These notes follow a small designed protein, a 65-residue minibinder, as it is altered step by step against ureidoglycolate lyase from Oceanospirillales, an enzyme that splits ureidoglycolate into glyoxylate and urea. Every structure and every outcome here is a computer prediction; nothing has been tested at the bench.

Target sequence: MQRVLVPQPITAEAFAPYGELVGARGELLMINGGTTKRYHRQVVTETGPEELSGKAIISLFRAQARTLPMKIEMLERHPLGSQAFLPADPSPYLVLVATGDDQPDMNSLALFLVAGEGVNYRAGCWHYPLLSLNPAGEERDFWVVDRSGKGHNCDEFFFPDDWDISITLPTDSMGPEA

Starting binder sequence: MKGVKISRTAYQFALLAVHTYKLTGSLRTFRALVKLAERYAKKDAKKGKGTDVTLKEELERLMRR

A model of the two together, with the target as the first chain:
Amino acid sequence: MQRVLVPQPITAEAFAPYGELVGARGELLMINGGTTKRYHRQVVTETGPEELSGKAIISLFRAQARTLPMKIEMLERHPLGSQAFLPADPSPYLVLVATGDDQPDMNSLALFLVAGEGVNYRAGCWHYPLLSLNPAGEERDFWVVDRSGKGHNCDEFFFPDDWDISITLPTDSMGPEA
Amino acid sequence: MKGVKISRTAYQFALLAVHTYKLTGSLRTFRALVKLAERYAKKDAKKGKGTDVTLKEELERLMRR
């Protein structure tokens, strides 16, 4: 299999098979005497079966920048819980996601550009680890809400060695040198 | 705002900014990508990378196409 993906802008409609956007969206409530806008209940955290004692936890992920183009060799999923990424700043980042049961459905593989919003992966969503686009050597923070508890909560699917899956920024034959 | 000389990476983010704007009309996404292009252009200029064309000039050209 050979595939080169270029980022497409995320929308709630296009992302719906994988999860939800998190931001100034959804039901708006005026609270605290009208001084606060509450964008209510965008995501309900998934923590898996009660007997496995799952709890929603908050962590800080401090990511190194990734340089494109980049080969993609695997996807992972968390079958027992959702995972929300809430960027600490509005800079753009990428999400690479797929649907599928026991393995990723490669026909659903999608690369999204996200700016100014968070994302939530629903439990079992196949995804690539965090893709920060800041210049090399710069770190970037995401607040993460995911599950801690009993049971296996990380499946990995490594692509066959003869696959060539990559992500890249757009190119143009009419670039600066033209 | 400033006329920062464009590099190859900054150009690619400018392409992405214009493309996503033409698809979605999202000024928020466009501004975020332009800001990122500017950060790359400034960093690349400090390394002696870049062209005689500014990011502003190239964004204007791409928007007209």

The target's site is built mostly from loops, and it is rich in proline. Pro7, Pro9, Pro92, Pro135, Pro170 and Pro176 offer greasy, rigid surfaces, joined by Leu113, Leu133 and Leu169. Two acidic residues, Asp172 and Glu138, add negative charge towards the edges.

The binder meets this surface mainly with two helices. On its helix 1, Tyr11, Phe13, Leu15, Leu16, Thr20, Leu23 and Thr24 touch the target, while Gln12 hydrogen-bonds to the backbone of target Pro170. On its helix 2, Ala32, Leu33 and Leu36 lie against target Pro92, and Arg39, Tyr40 and Lys43 reach the stretch from Leu133 to Glu138.

Each variant below changes the current lead, which is the best design so far. A change is kept only if the variant ranks higher. At each heading, pause and guess the result from the chemistry.

## Leu16→Tyr

This variant changes one helix 1 residue of the binder, Leu16, to Tyr. It ranks far lower than the current lead, so Leu16 stays. In the lead, Leu16 sits among target Pro7, Leu113 and Pro170, an entirely nonpolar setting. With Tyr, the model finds no reliable placement for the binder, so there are no new contacts to read. A likely reason is size: the larger ring may not fit where Leu does.

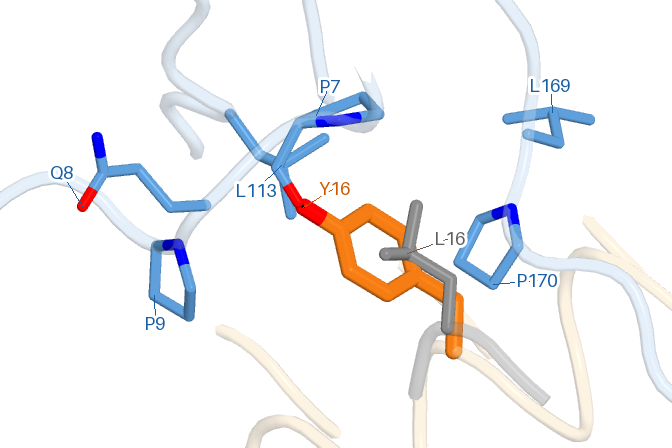
Binder Leu16→Tyr near target Pro7, Leu113 and Pro170, with the old side chain in gray, the new one in orange and the target's residues in blue. Dashes in these pictures mark polar contacts in a single prediction; the description keeps to bonds found in a majority of the models.

## Tyr11→His

Here the binder's Tyr11, near the start of helix 1, becomes His. Predicted affinity is about level with the current lead, and the change is not kept. Tyr11 touches target Asp172, Gly175 and Pro176. His11 keeps only Asp172, but gains a hydrogen bond to it. The binder's Glu58 also comes close to Asp172, an unhelpful pairing of like charges. Perhaps the new polar contact roughly makes up for the lost surface.

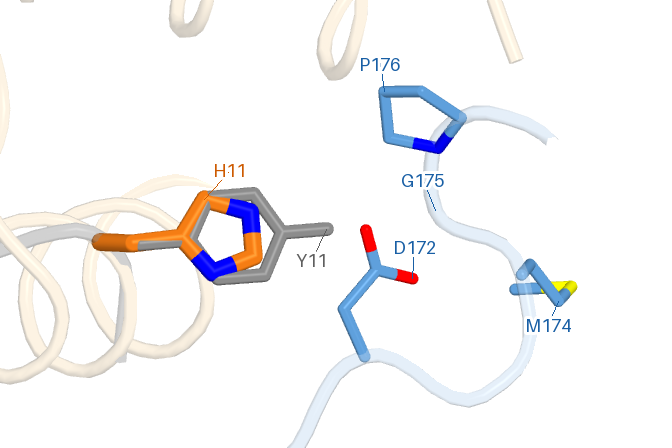
Binder Tyr11→His near target Asp172, Gly175 and Pro176.

## Leu16→Lys

The binder's Leu16 changes again, this time to Lys. The modelled interaction gets far weaker, and Leu16 remains in the lead. The surroundings are the same three nonpolar target residues, Pro7, Leu113 and Pro170, and once more the model cannot place the variant with any confidence. Lys carries a positive charge, and nothing among those neighbours can pair with it, which probably explains the loss.

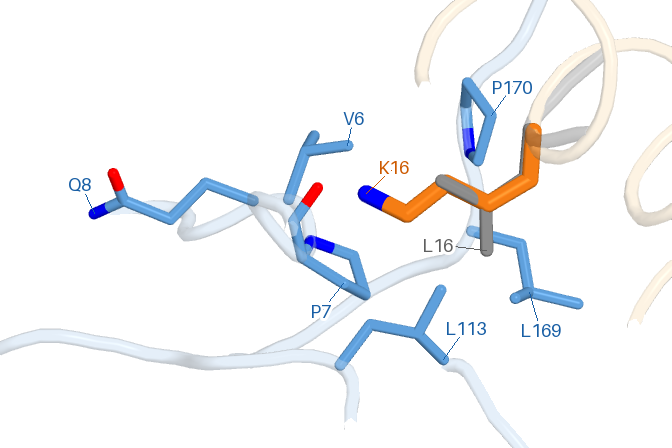
Binder Leu16→Lys, laid onto the earlier design's pose, near target Pro7, Leu113 and Pro170.

## Phe13→Leu/Leu33→Phe

Two binder residues change together: Phe13 on helix 1 becomes Leu, and Leu33 on helix 2 becomes Phe. The pair is predicted to weaken binding by a large margin, and neither change is carried forward. Phe13 lies against target Leu133 and Leu169; Leu33 lies against Pro92 and Leu113. No trustworthy pose emerges for the variant. Both new residues are still nonpolar, so lost greasiness is an unlikely cause; size is the more natural suspect. This variant alone cannot say which of the two does the harm.

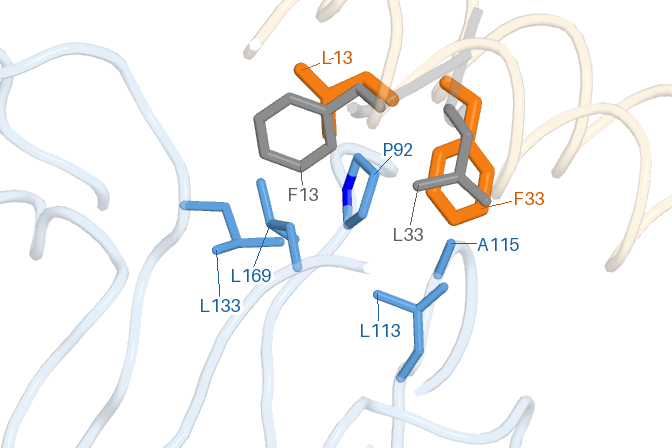
Binder Phe13→Leu and Leu33→Phe near target Pro92, Leu113, Leu133 and Leu169.

## Leu33→Asn

Now the binder's Leu33 changes alone, to Asn. The variant ranks far lower, and the lead is unchanged. Leu33 faces target Pro92 and Leu113 from helix 2. Asn is shorter than Phe and close to Leu in size, but it is polar, and the model again gives no dependable pose. The inference is that a polar group is poorly served between a proline and a leucine.

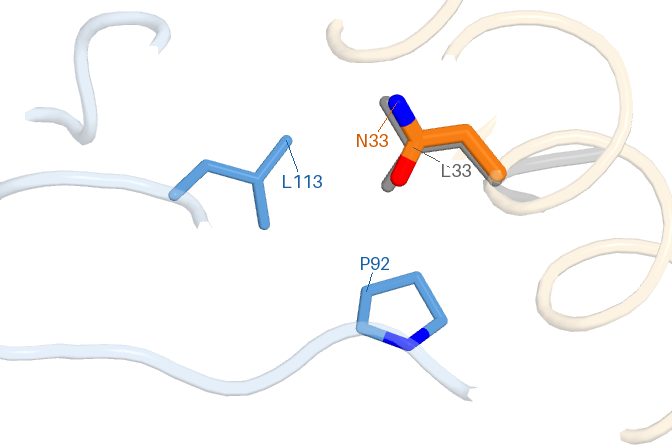
Binder Leu33→Asn near target Pro92 and Leu113.

## Leu23→Phe

The binder's Leu23, further along helix 1, becomes Phe. Predicted affinity hardly moves, so the current lead stands. Leu23 has a single target neighbour, Pro9, and Phe23 touches that same residue. One nonpolar side chain replaces another against a lone proline, so a near-neutral result is unsurprising.

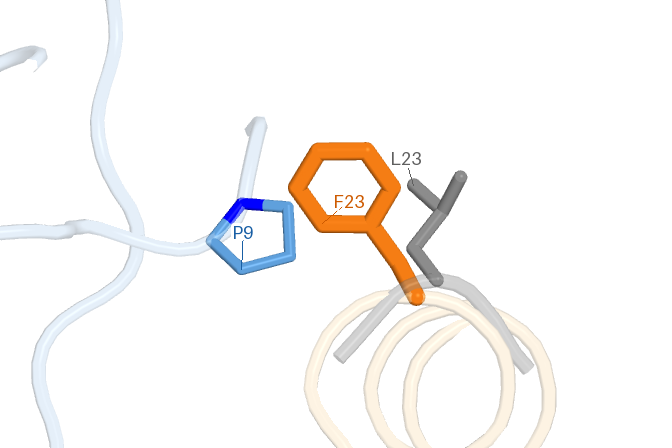
Binder Leu23→Phe near target Pro9.

## Leu36→Pro/Tyr40→Leu

Two helix 2 residues of the binder change: Leu36 becomes Pro, and Tyr40 becomes Leu. The modelled interaction gets much weaker, and both are dropped. Leu36 had touched target Pro92 and Leu133; Pro36 touches Ser91 and Pro92. Tyr40 had hydrogen-bonded to the backbone of Leu133 and Asn134 and rested on Asn134 and Pro135; Leu40 keeps only Pro135.

The whole binder shifts as well. Gln12 loses its hydrogen bond to the backbone of Pro170, while His19 gains one to the backbone of Pro7. Proline is a well-known helix breaker, which may underlie the shift, but the two changes came together and their shares can't be separated.

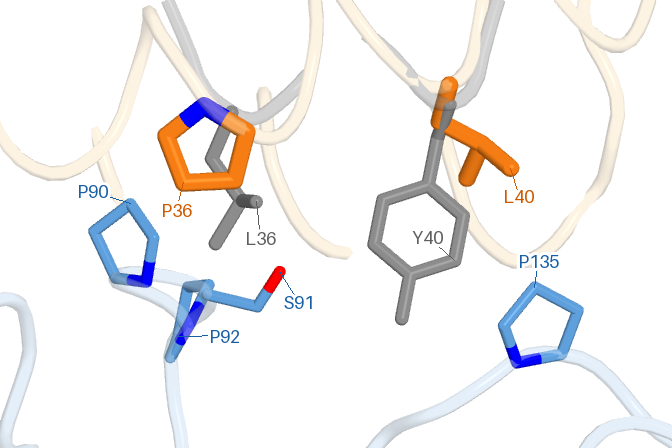
Binder Leu36→Pro and Tyr40→Leu, with the old binder laid onto the new pose, near target Ser91, Pro92 and Pro135.

## Tyr11→Asp/Leu36→Ala

This variant puts Asp at the binder's position 11 and Ala at position 36. It ranks lower than the current lead, though the drop is less severe than in the previous variant, and neither change is kept. Asp11 makes no lasting contact with the target, where Tyr11 had touched Asp172, Gly175 and Pro176. Ala36 still reaches Pro92 but gives up Leu133. Arg39 also loses its hydrogen bond to Asn134. A negative charge near target Asp172 and a shortened side chain at 36 are both plausible costs, and the variant does not tell them apart.

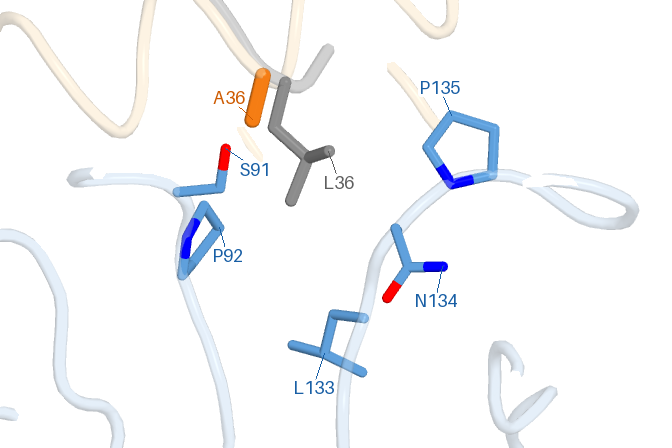
Binder Leu36→Ala, from the variant that also carries Tyr11→Asp, near target Pro92 and Leu133.

## Leu36→Glu

The binder's Leu36 changes alone, to Glu. This is predicted to impair binding severely, and Leu36 stays. Its partners in the lead are target Pro92 and Leu133, both nonpolar. With Glu the model offers no pose worth reading. A buried negative charge beside two greasy residues is a reasonable explanation.

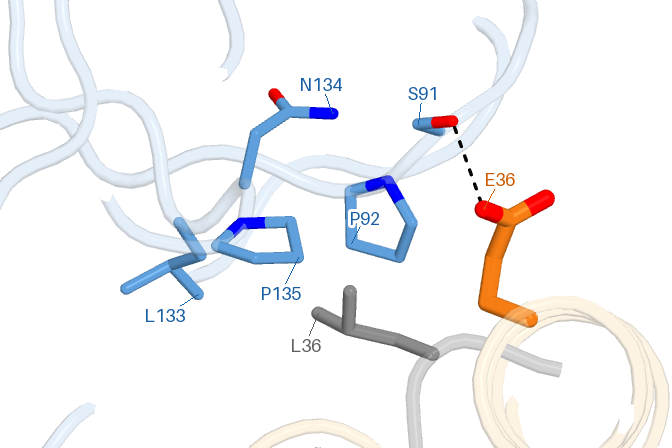
Binder Leu36→Glu near target Pro92 and Leu133.

## Leu33→Val

The binder's position 33 returns, now changing from Leu to Val. The variant ranks higher and becomes the current lead, so Val33 is carried forward. Val33 keeps its contact with target Pro92 but lets go of Leu113, which the binder's Thr20 now touches instead. Arg8 gains a hydrogen bond to Thr171, and Thr51 meets Pro176. Val is nonpolar like Leu but slightly smaller, and perhaps that lets the binder settle better; the new contacts elsewhere fit this idea without proving it.

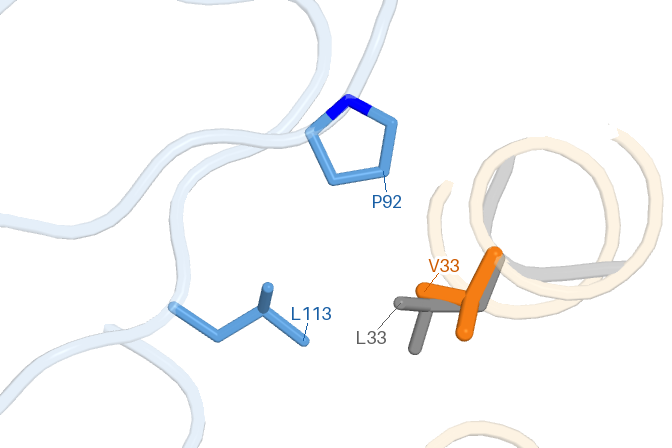
Binder Leu33→Val near target Pro92 and Leu113.

## Tyr40→His

On the lead with Val33, the binder's Tyr40 becomes His. Binding is predicted to strengthen, so His40 joins Val33 in the current lead. Tyr40 had hydrogen-bonded to the backbone of target Leu133 and Asn134 and touched Asn134 and Pro135. His40 keeps the hydrogen bond to the backbone of Leu133 and the contact with Pro135. Arg8 loses its hydrogen bond to Thr171. On a simple count, this looks like a loss, so the contacts do not explain the gain. What can be said is that His, smaller but still aromatic and polar, preserves both kinds of contact.

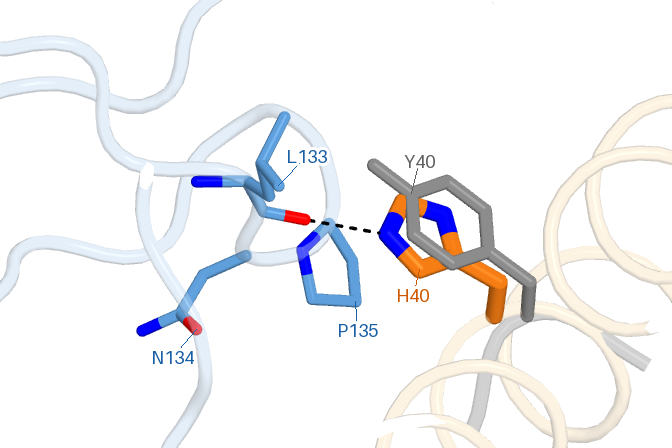
Binder Tyr40→His near target Leu133, Asn134 and Pro135.

## Leu15→Lys

The binder's Leu15, on helix 1, becomes Lys. Predicted affinity is lower, and Leu15 stays in the lead. Leu15 touches target Pro170, Thr171 and Asp172. Lys15 forms a salt bridge with Asp172 and hydrogen-bonds to the backbone of Thr171, yet it gives up Pro170, and Tyr11 loses Pro176. The lesson is a useful one: a new salt bridge at a surface need not repay the nonpolar contact it replaces, and that seems the likeliest reading here.

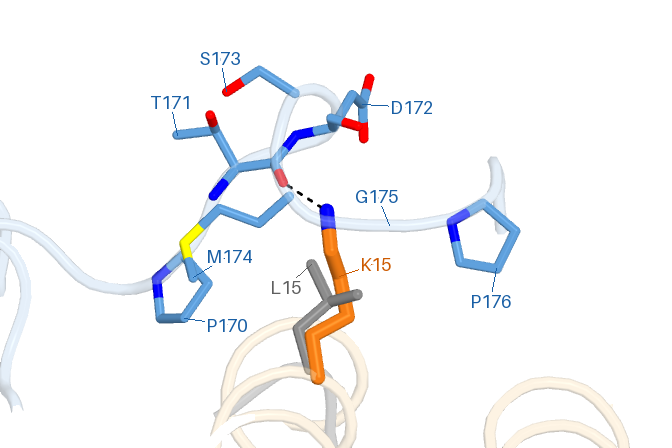
Binder Leu15→Lys near target Pro170, Thr171 and Asp172.

## Arg8→Ala/Phe13→Leu

Two helix 1 residues of the binder change: Arg8 becomes Ala, and Phe13 becomes Leu. The variant ranks about level with the current lead and is not adopted. In this lead, Arg8 makes a salt bridge with target Glu177 and also touches Ala178; Ala8 reaches nothing steadily. Leu13 keeps Leu169 but loses Leu133. Tyr11 no longer touches Pro176, nor Leu15 Asp172.

Despite these losses, the prediction barely moves, so the Arg8 salt bridge may be worth little, unless one change offsets the other. The result also hints that Leu33→Phe did much of the damage in the earlier pair with Phe13→Leu, though the lead has changed since.

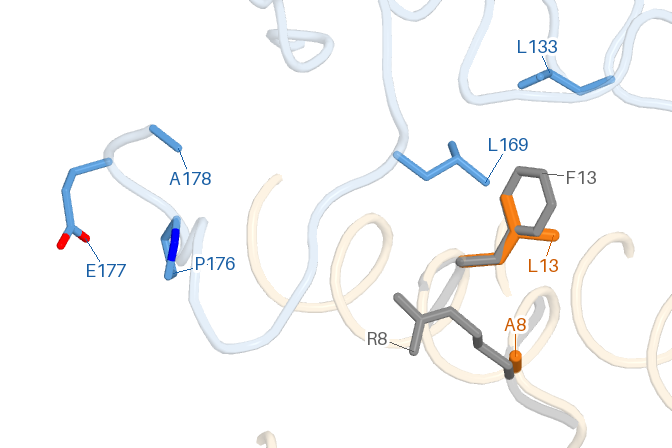
Binder Arg8→Ala and Phe13→Leu near target Leu133, Leu169, Glu177 and Ala178.

## Leu23→Glu

The binder's Leu23 becomes Glu. The modelled interaction is essentially unchanged, and the current lead keeps Leu23. Glu23 still touches target Pro9, the only neighbour Leu23 had. The same kind of change was very costly at position 36; here, with just one target residue in contact, the charge probably stays exposed to water.

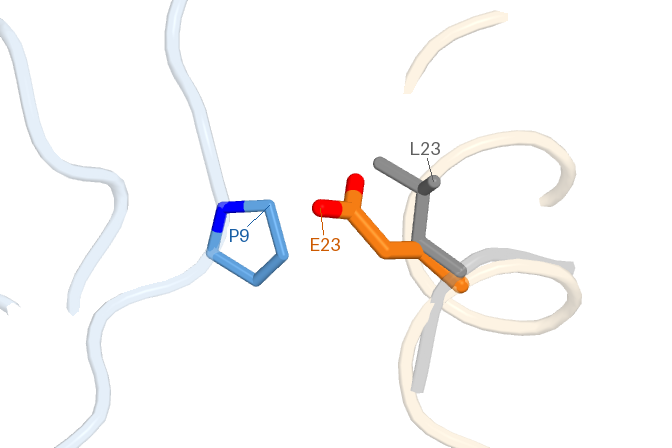
Binder Leu23→Glu near target Pro9.

## Lys43→Ala

At the far end of the binder's contact surface on helix 2, Lys43 becomes Ala. Predicted affinity stays much the same, and Lys43 remains. Lys43 touches target Pro135 and forms a salt bridge with Glu138. Ala43 keeps Pro135 but cannot form the bridge, while Arg28 gains a hydrogen bond to the backbone of Gly116. The bridge may be contributing little, as is common for charge pairs exposed to water.

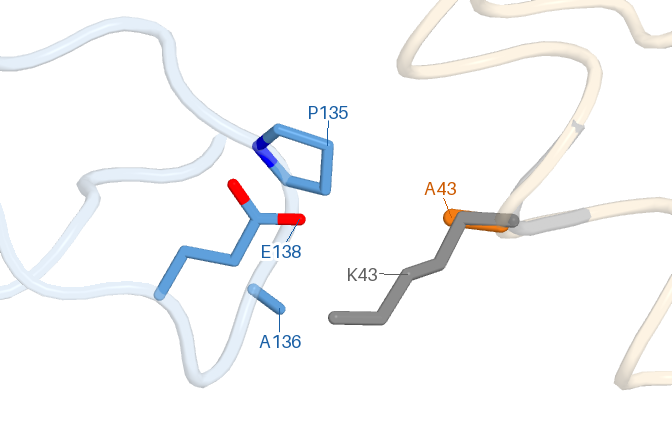
Binder Lys43→Ala near target Pro135 and Glu138.

## Ile6→Ala/Gly50→Ser

Two loop residues of the binder change: Ile6 becomes Ala, and Gly50 becomes Ser. The variant ranks higher, and both changes enter the current lead beside Val33 and His40. Ile6 has only a marginal contact with target Pro176, and Ala6 has no steady one. Position 50 lacks a lasting target contact before and after. Tyr11 also loses Pro176. The contacts therefore do not account for the improvement, and since the two changes arrive together, neither can claim it.

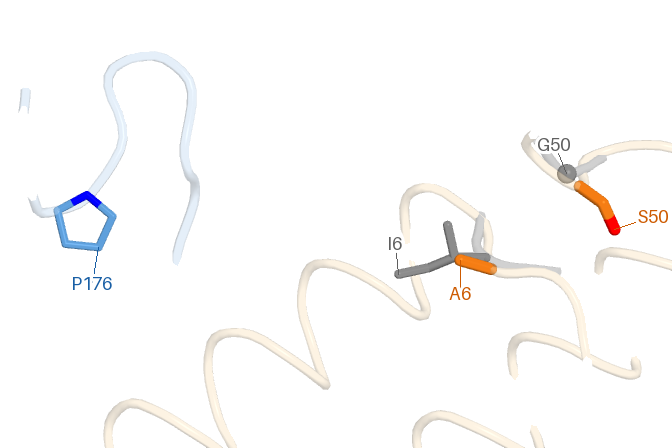
Binder Ile6→Ala and Gly50→Ser, with target Pro176 shown.

## Leu23→Glu on the newer lead

The same change at the binder's position 23 is now made on the lead that carries Ala6 and Ser50. Once again the predicted affinity is about the same, and Leu23 stays. Glu23 touches target Pro9, as Leu23 does. The agreement across two backgrounds makes the tolerance at this position more believable.

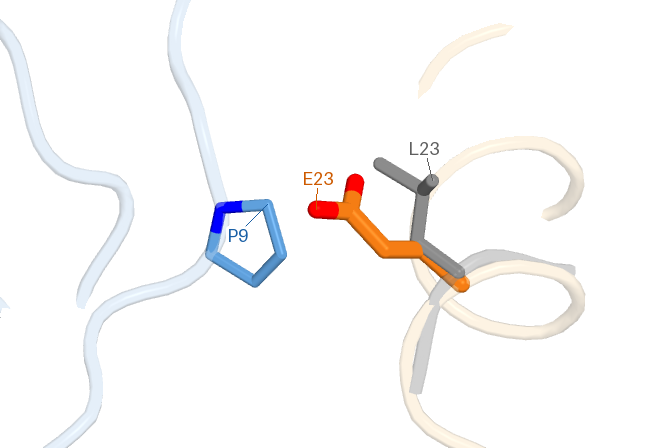
Binder Leu23→Glu, on the newer lead, near target Pro9.

## Leu23→Lys

The binder's Leu23 now takes the opposite charge, as Lys. The variant ranks level with the current lead and is not carried forward. Lys23 still touches target Pro9 and adds a hydrogen bond to target Gln8. That extra bond brings no visible gain, perhaps because it lies at a water-exposed edge.

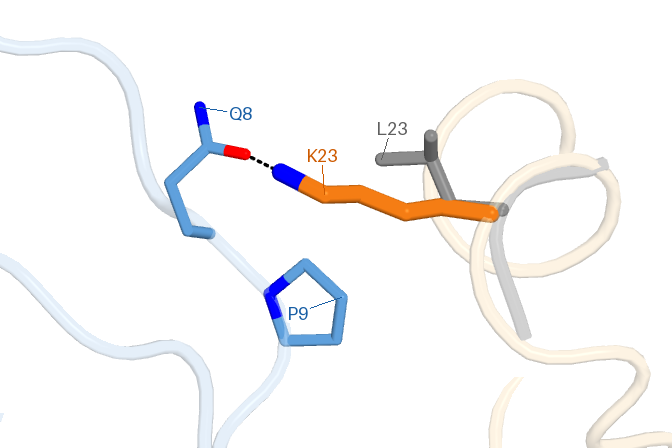
Binder Leu23→Lys near target Gln8 and Pro9.

## The final design

The last lead is the best design overall. It carries Ile6→Ala, Leu33→Val, Tyr40→His and Gly50→Ser, and it ranks far higher than the starting binder.

Final binder sequence: MKGVKASRTAYQFALLAVHTYKLTGSLRTFRAVVKLAERHAKKDAKKGKSTDVTLKEELERLMRR

Its interface is modelled with confidence. The binder's Phe13 still covers target Leu133 and Leu169, Leu16 sits against Leu113 and Pro170, and Leu36 bridges Pro92 and Leu133. Around this core, Tyr11 hydrogen-bonds to Asp172, Arg65 forms a salt bridge with that same residue, and Arg39 and Lys43 both pair with Glu138.

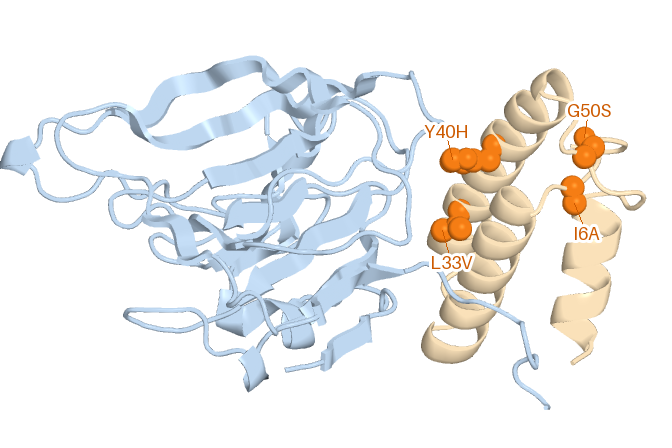
The whole final complex, with the target in pale blue, the binder in pale orange, and the side chains that differ from the start as orange spheres.

## What this target wants from a binder

The predictions favor a nonpolar core that matches the target's prolines and leucines. Position 16 of the binder is the strictest: Leu suits Pro7, Leu113 and Pro170, while both Tyr and Lys are predicted to be very costly. Position 36 also favors Leu, against Pro92 and Leu133. Glu fails there alone; Ala and Pro appear only in weaker pairs, so their own costs remain uncertain.

Position 33 wants a modest nonpolar side chain against Pro92. Val ranks above Leu, Asn does badly, and Phe is suspect, though it was tried only alongside another change. Position 15 favors Leu over Lys, even with Asp172 in reach. Position 13 is nonpolar in every variant tried, and how much Phe matters over Leu is unsettled.

At position 40, the predictions favor His over Tyr, facing Leu133 and Pro135; Leu was seen only in a poor pair. At position 11, Tyr and His do about equally well near Asp172, while Asp is a doubtful choice.

The edges are forgiving. Position 23, against Pro9, accepts Leu, Phe, Glu or Lys with little predicted effect, and position 43 tolerates Ala. Changes there are better spent on other needs, such as solubility, than on affinity.

What to avoid, then, is charge or polarity in the core, and bulk where the fit is close. Be wary, too, of counting contacts: two of the improvements come with fewer visible contacts at the changed positions, and a new salt bridge or hydrogen bond does not always lift the prediction.